Engineer: The target is a type II toxin-antitoxin system VapC family toxin from Nevskia.

Target sequence: MLYFDTSFLLPYFTTEASSTAVETFFSRHDFESFTISQWTATEFHSAISFKIRSGQLAAAMHDAILERFATARAETFLVVLPTAADFELAGGLLRDWKSGLRSGDALHLAIARNREATLVTLDKTLLKVARSLKIAHKTLPGS

Starting minibinder: RKKRRIRFKLMIEIFRKDREIDKKVQKNFKKNGGKDLSPEGLKLIKEADEIFKDFKKFLKKLKK

Co-folded model of the target and the binder:
Amino acid sequence: MLYFDTSFLLPYFTTEASSTAVETFFSRHDFESFTISQWTATEFHSAISFKIRSGQLAAAMHDAILERFATARAETFLVVLPTAADFELAGGLLRDWKSGLRSGDALHLAIARNREATLVTLDKTLLKVARSLKIAHKTLPGS
Amino acid sequence: RKKRRIRFKLMIEIFRKDREIDKKVQKNFKKNGGKDLSPEGLKLIKEADEIFKDFKKFLKKLKK
Repeated sequence: MLYFDTSFLLPYFTTEASSTAVETFFSRHDFESFTISQWTATEFHSAISFKIRSGQLAAAMHDAILERFATARAETFLVVLPTAADFELAGGLLRDWKSGLRSGDALHLAIARNREATLVTLDKTLLKVARSLKIAHKTLPGS
Repeated sequence: RKKRRIRFKLMIEIFRKDREIDKKVQKNFKKNGGKDLSPEGLKLIKEADEIFKDFKKFLKKLKK
């Protein structure tokens, strides 16, 4: 089971430096194991909105990107709902204030750990915390 | 199922085409100072949307 956070998804739906590598990752793995959560979907909408407001994406791209995401979500991903146990674990992980972990990222770690999934992310802080907690994790080659 | 794998492979190919068009859209956006798209840039989005619309129709046929 591969659980993707929002940082890994964004380059698949927007043109970024890592876009080709993310596409290659999806094409080489068994898509039946691909998982996101409703938290991932919420963050995706927020990230696209921010990219438009900050001048990184043209406003005219908004509906097209969201339509691509909705289609990929329906065709490819298992979408899990965060549970009370996920929120409790995330809160527990945040007790380590020195880690630099943010609440949204803590929820991704908790979702992945509670389902014994491999967290797939491009976020360096999230990778560092996953390594220190011995939570299964994966990223792009050479990162 | 064999059909689900076919839909996934087709999606990957369609998104590759979509990315090639999006590269041109991003170039147009940057040429306009990161503010707006020219009529050419807007036409590129429309072309990509038509391709994606046909893809979605085909996905529906494969599910029946």

Analyst: All structures and binding outcomes here are computed, and none has been tested experimentally.

Engineer: What affinity change is expected from F29L/F52M in the binder?

Analyst: A predicted decrease. On the binder's first helix, F29 rests against the target's G55, L57 and A58 loop, while leucine reaches only A58. On the second helix, F52 spans the target's E67, R68 and T71, while methionine keeps only R68. Both rings probably supply breadth their replacements lack.

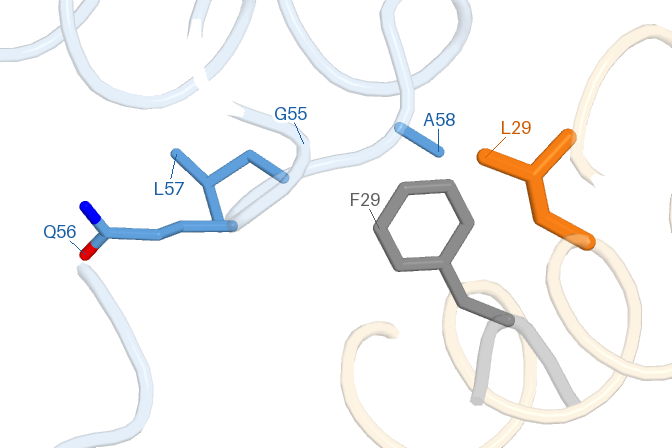
F29L beside the target's G55 to A58, with the old side chain gray, the new one orange and target residues blue. Dashes in these pictures mark polar contacts in a single prediction; the text follows the consensus of the predictions, so the two can differ.

Engineer: Where does R5L/R7M/F29Y stand against the starting design?

Analyst: Far behind, as modelled. L5 still meets the target's F31, and Y29 covers the same loop. M7 touches the target's E75 but cannot form arginine's salt bridge. That lost charge pair may matter, though no substitution is isolated.

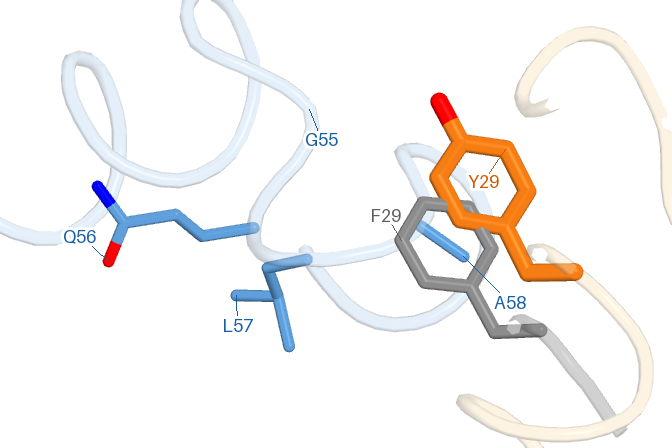
F29Y beside the target's G55 to A58.

Engineer: Does R19H/D49M improve recognition?

Analyst: No, predicted recognition worsens. R19 hydrogen-bonds to the target's backbone at P11 and Y12, whereas the shorter histidine holds only Y12. M49 removes aspartate's repulsion with the target's E67 and touches its A64, but gives up a salt bridge to its R68. The polar losses seem to outweigh the gains.

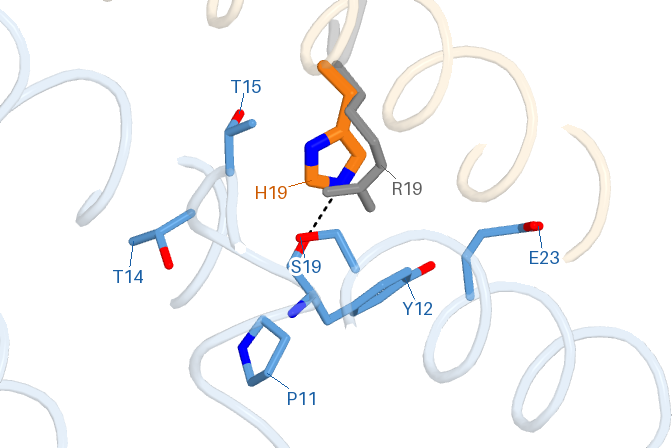
R19H near the target's P11, Y12 and S19.

Engineer: How does F8K/F15I/R16E affect recognition?

Analyst: It suffers heavily in the prediction. K8 brings a charge to the target's aromatic patch at F31 and F34, losing F34. I15 keeps the target's Y12 and F13 but loses R68. E16 replaces a salt bridge to the target's E23 with a like charge. Any of these could contribute.

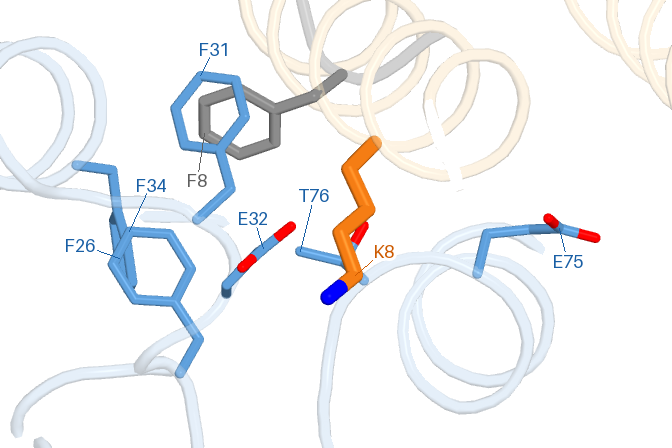
F8K near the target's F31, F34 and T76.

Engineer: In what direction, if any, does D18I/Q26L move binding?

Analyst: Upward, as computed, so this becomes the working design. Q26 only grazes the target, whereas leucine settles against its L57 and M61, both natural partners for a nonpolar side chain. I18 trades a salt bridge with the target's R68 for packing against it. Added hydrophobic contact is a plausible explanation.

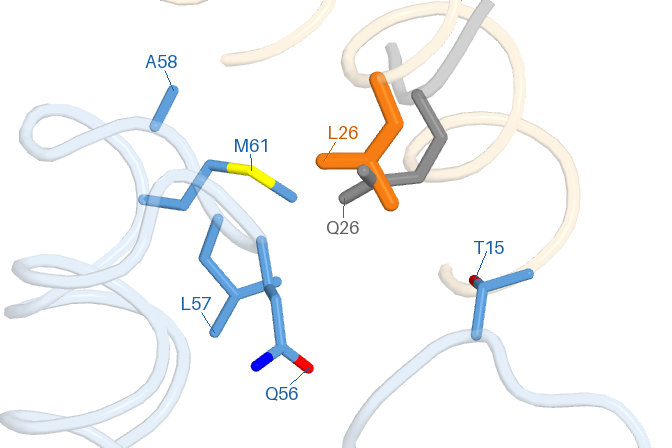
Q26L beside the target's L57 and M61.

Engineer: R4F/D22L: keep or toss?

Analyst: Toss; predicted binding worsens. F4 abandons arginine's contact with the target's F31. In the working design, D22 forms a salt bridge with the target's R68 and touches its M61, and leucine keeps only M61. With D18 already gone, this acid may be especially useful.

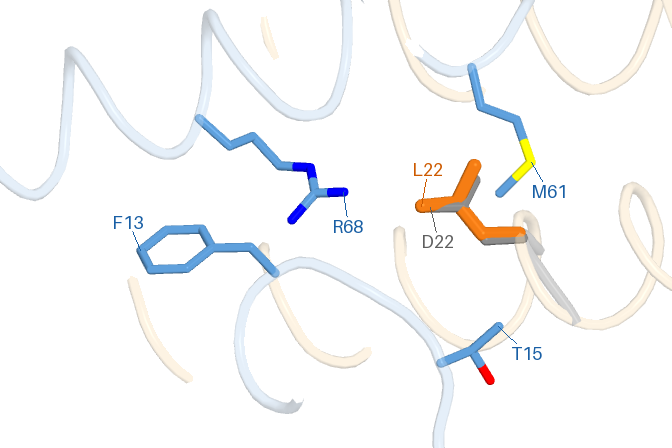
D22L near the target's M61 and R68.

Engineer: What affinity change is expected from R5L/K63F?

Analyst: A computed decrease. L5 preserves the contact with the target's F31. Near the binder's C-terminus, though, K63 pairs with the target's E75, and phenylalanine finds no lasting partner. As with R7M, a salt bridge to that glutamate disappears, but R5L accompanies both, so the cause stays open.

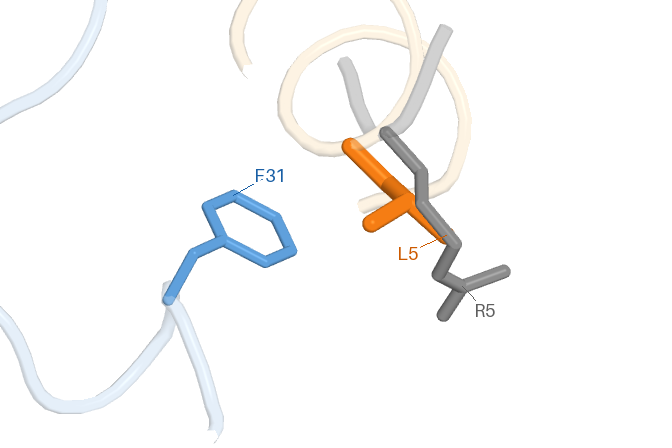
R5L beside the target's F31.

Engineer: Where does F29W/N32Q stand against the working design?

Analyst: Level in the prediction, and it is not carried forward. Tryptophan covers the target's G55, L57 and A58 as phenylalanine does, suggesting room for a larger ring. Neither side chain at binder position 32 engages the target steadily.

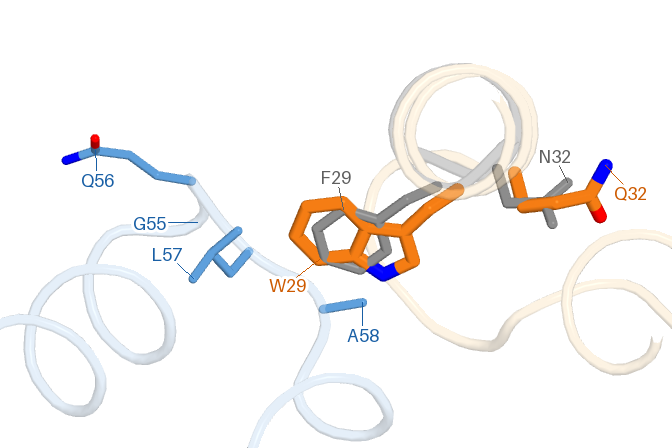
F29W/N32Q with the target's G55 to A58.

Engineer: Does I18D/F29L improve recognition?

Analyst: No, modelled recognition worsens sharply. D18 regains its salt bridge to the target's R68, but L29 again loses the target's G55 and L57. The binder's L26, L37 and I45 also lose contacts, with the target's M61, A58 and A60 respectively. The ring may support this whole cluster, although the reversal at 18 could share the blame.

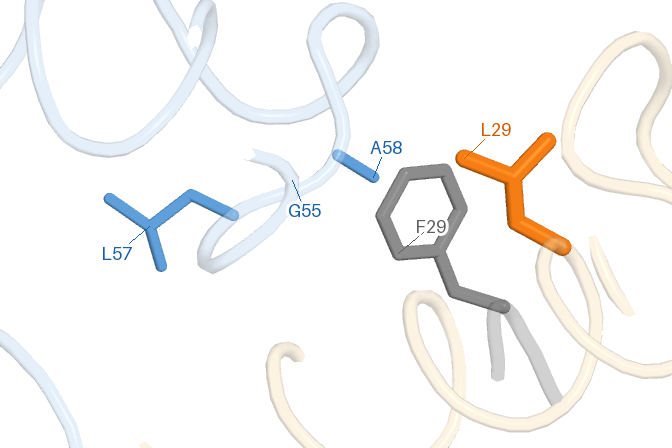
F29L beside the target's G55, L57 and A58.

Engineer: What does M11L/I45V do to recognition?

Analyst: It looks essentially the same computationally, so the working design stands. Leucine takes over methionine's contact with the target's A72. The shorter V45 only brushes the target's A60, which isoleucine lies against. Both positions appear to tolerate modest hydrophobic swaps.

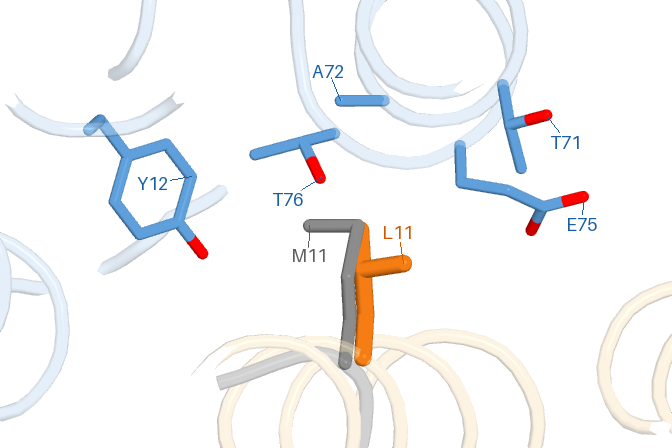
M11L near the target's T71, A72 and T76.

Engineer: Which way, if any, does F8Y/F15W/K56A move binding?

Analyst: Downward, by prediction. Y8 gains a hydrogen bond to the target's F34 backbone but loses its F26 and F31, perhaps because the hydroxyl repositions the ring. W15, despite its bulk, loses the target's A72. A56 removes lysine's salt bridge to the target's E67.

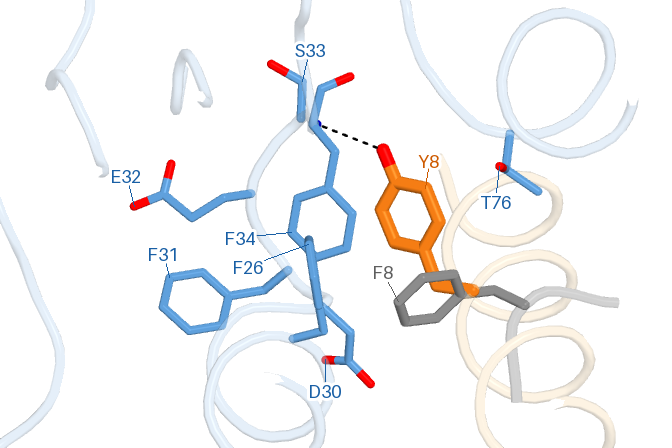
F8Y near the target's F26, F31 and F34.

Engineer: R4K/R19K: keep or toss?

Analyst: Either; predicted binding is about unchanged, and the working design stays. K4 still lies against the target's F31. K19 retains arginine's hydrogen bonds to the target's Y12 and T15 and its salt bridge with E23. A long, positive side chain seems sufficient at both positions.

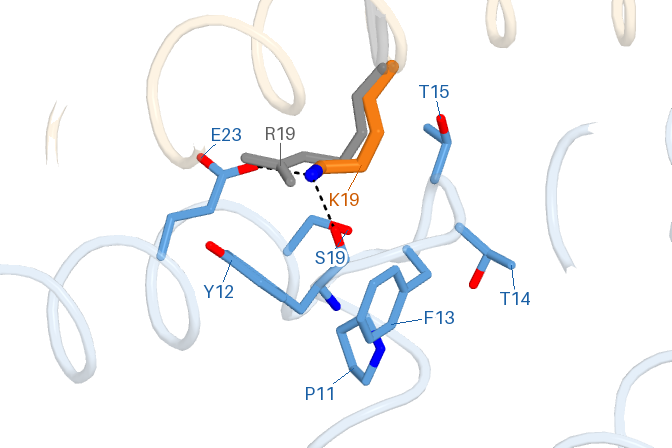
R19K near the target's Y12, T15 and E23.

Engineer: What affinity change is expected from F8S/F52E?

Analyst: A large predicted decrease. F8 contacts the target's F26, F31, F34 and T76, while little serine keeps only T76. E52 gains polar bonds to the target's R68 and T71, but sits close to its negative E67. Those new bonds apparently cannot repay the removal of two rings.

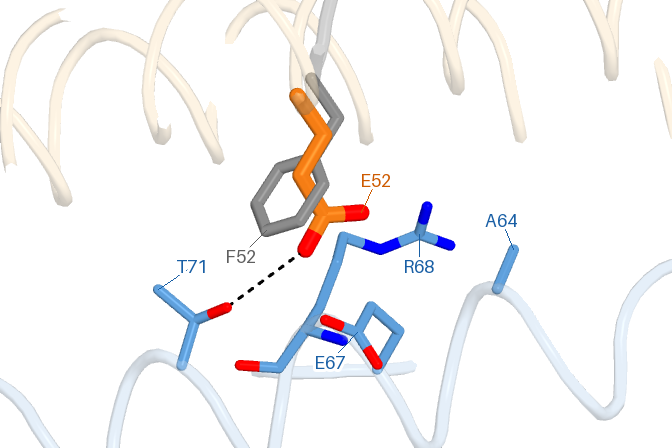
F52E beside the target's E67, R68 and T71.

Engineer: Where does R1H/M11T/L59K stand against the working design?

Analyst: Behind, as modelled. At the binder's tip, H1 turns a glancing contact with the target's E32 into a hydrogen bond. K59 replaces leucine's packing on the target's E75 with a salt bridge, though the binder's R7 loses its own. Short, polar T11 gives up the target's A72, and that loss may count for more than the added bonds.

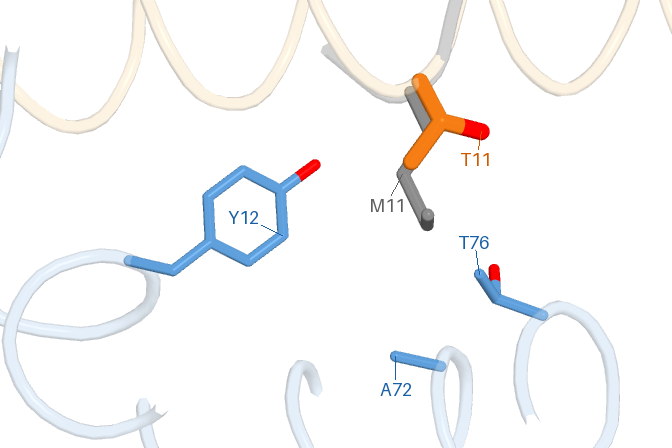
M11T near the target's Y12, A72 and T76.

Engineer: Does R4K/F15L/K61E improve recognition?

Analyst: Yes, predicted recognition improves, making this the working design. K4 keeps the target's F31. L15 holds the target's Y12, F13 and R68 but loses A72, while the binder's M11 gains the target's T71. Binder position 61 has no steady partner before or after. The contacts don't clearly explain the gain.

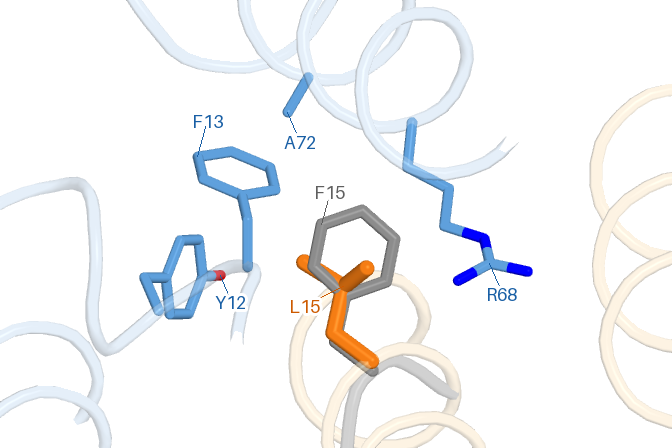
F15L among the target's Y12, F13, R68 and A72.

Engineer: How does R19N/F29R/F52L affect recognition?

Analyst: It suffers badly in the prediction. N19 reduces arginine's network around the target's Y12, T15 and E23 to a hydrogen bond with E23. R29 bonds to the target's G55 backbone but puts a charge beside its nonpolar L57 and A58. L52 keeps phenylalanine's partners. Lost reach and charge at 19 are plausible contributors.

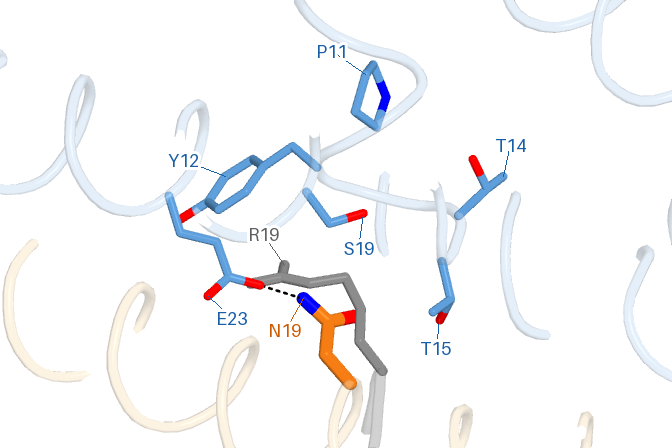
R19N near the target's Y12, T15 and E23.

Engineer: Which design comes out best overall?

Analyst: The one combining D18I/Q26L with R4K/F15L/K61E. It has a confidently modelled interface and is predicted to bind better than the start.

Final sequence: RKKKRIRFKLMIEILRKIREIDKKVLKNFKKNGGKDLSPEGLKLIKEADEIFKDFKKFLKELKK

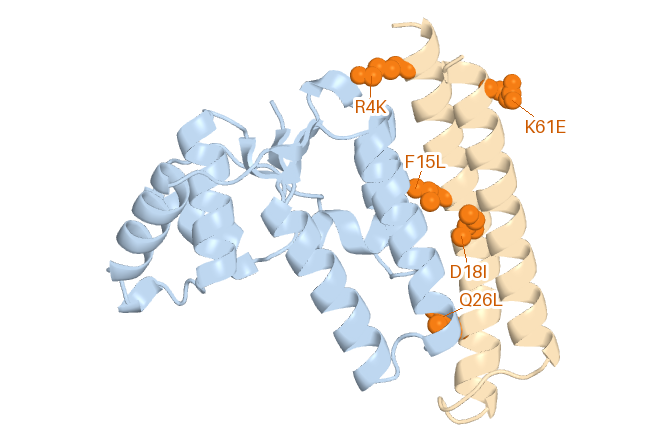
The final complex, with the target pale blue, the binder pale orange and side chains that differ from the start as orange spheres.

Engineer: What does this target want from a binder?

Analyst: The predictions favor hydrophobic packing along both binder helices, though every step combines substitutions, so individual roles are inferred. Phenylalanine suits position 8, against the target's F26, F31 and F34, and position 52, across its E67, R68 and T71. Position 29 favors phenylalanine or tryptophan over the target's G55 to A58 loop, with leucine at 26 meeting its L57 and M61. Methionine or leucine fits at 11, leucine at 15 and isoleucine at 18.

Around that packing, they favor complementary charges: arginine or lysine at 19 and arginine at 16 for the target's E23, acids at 22 and 49 for its R68, lysine at 56 for its E67, and positive residues at 7 and 63 for its E75. They disfavor small or polar replacements at 8 and 11, shorter side chains at 19, giving up the rings at 29 and 52, and replacing those charged residues with nonpolar ones.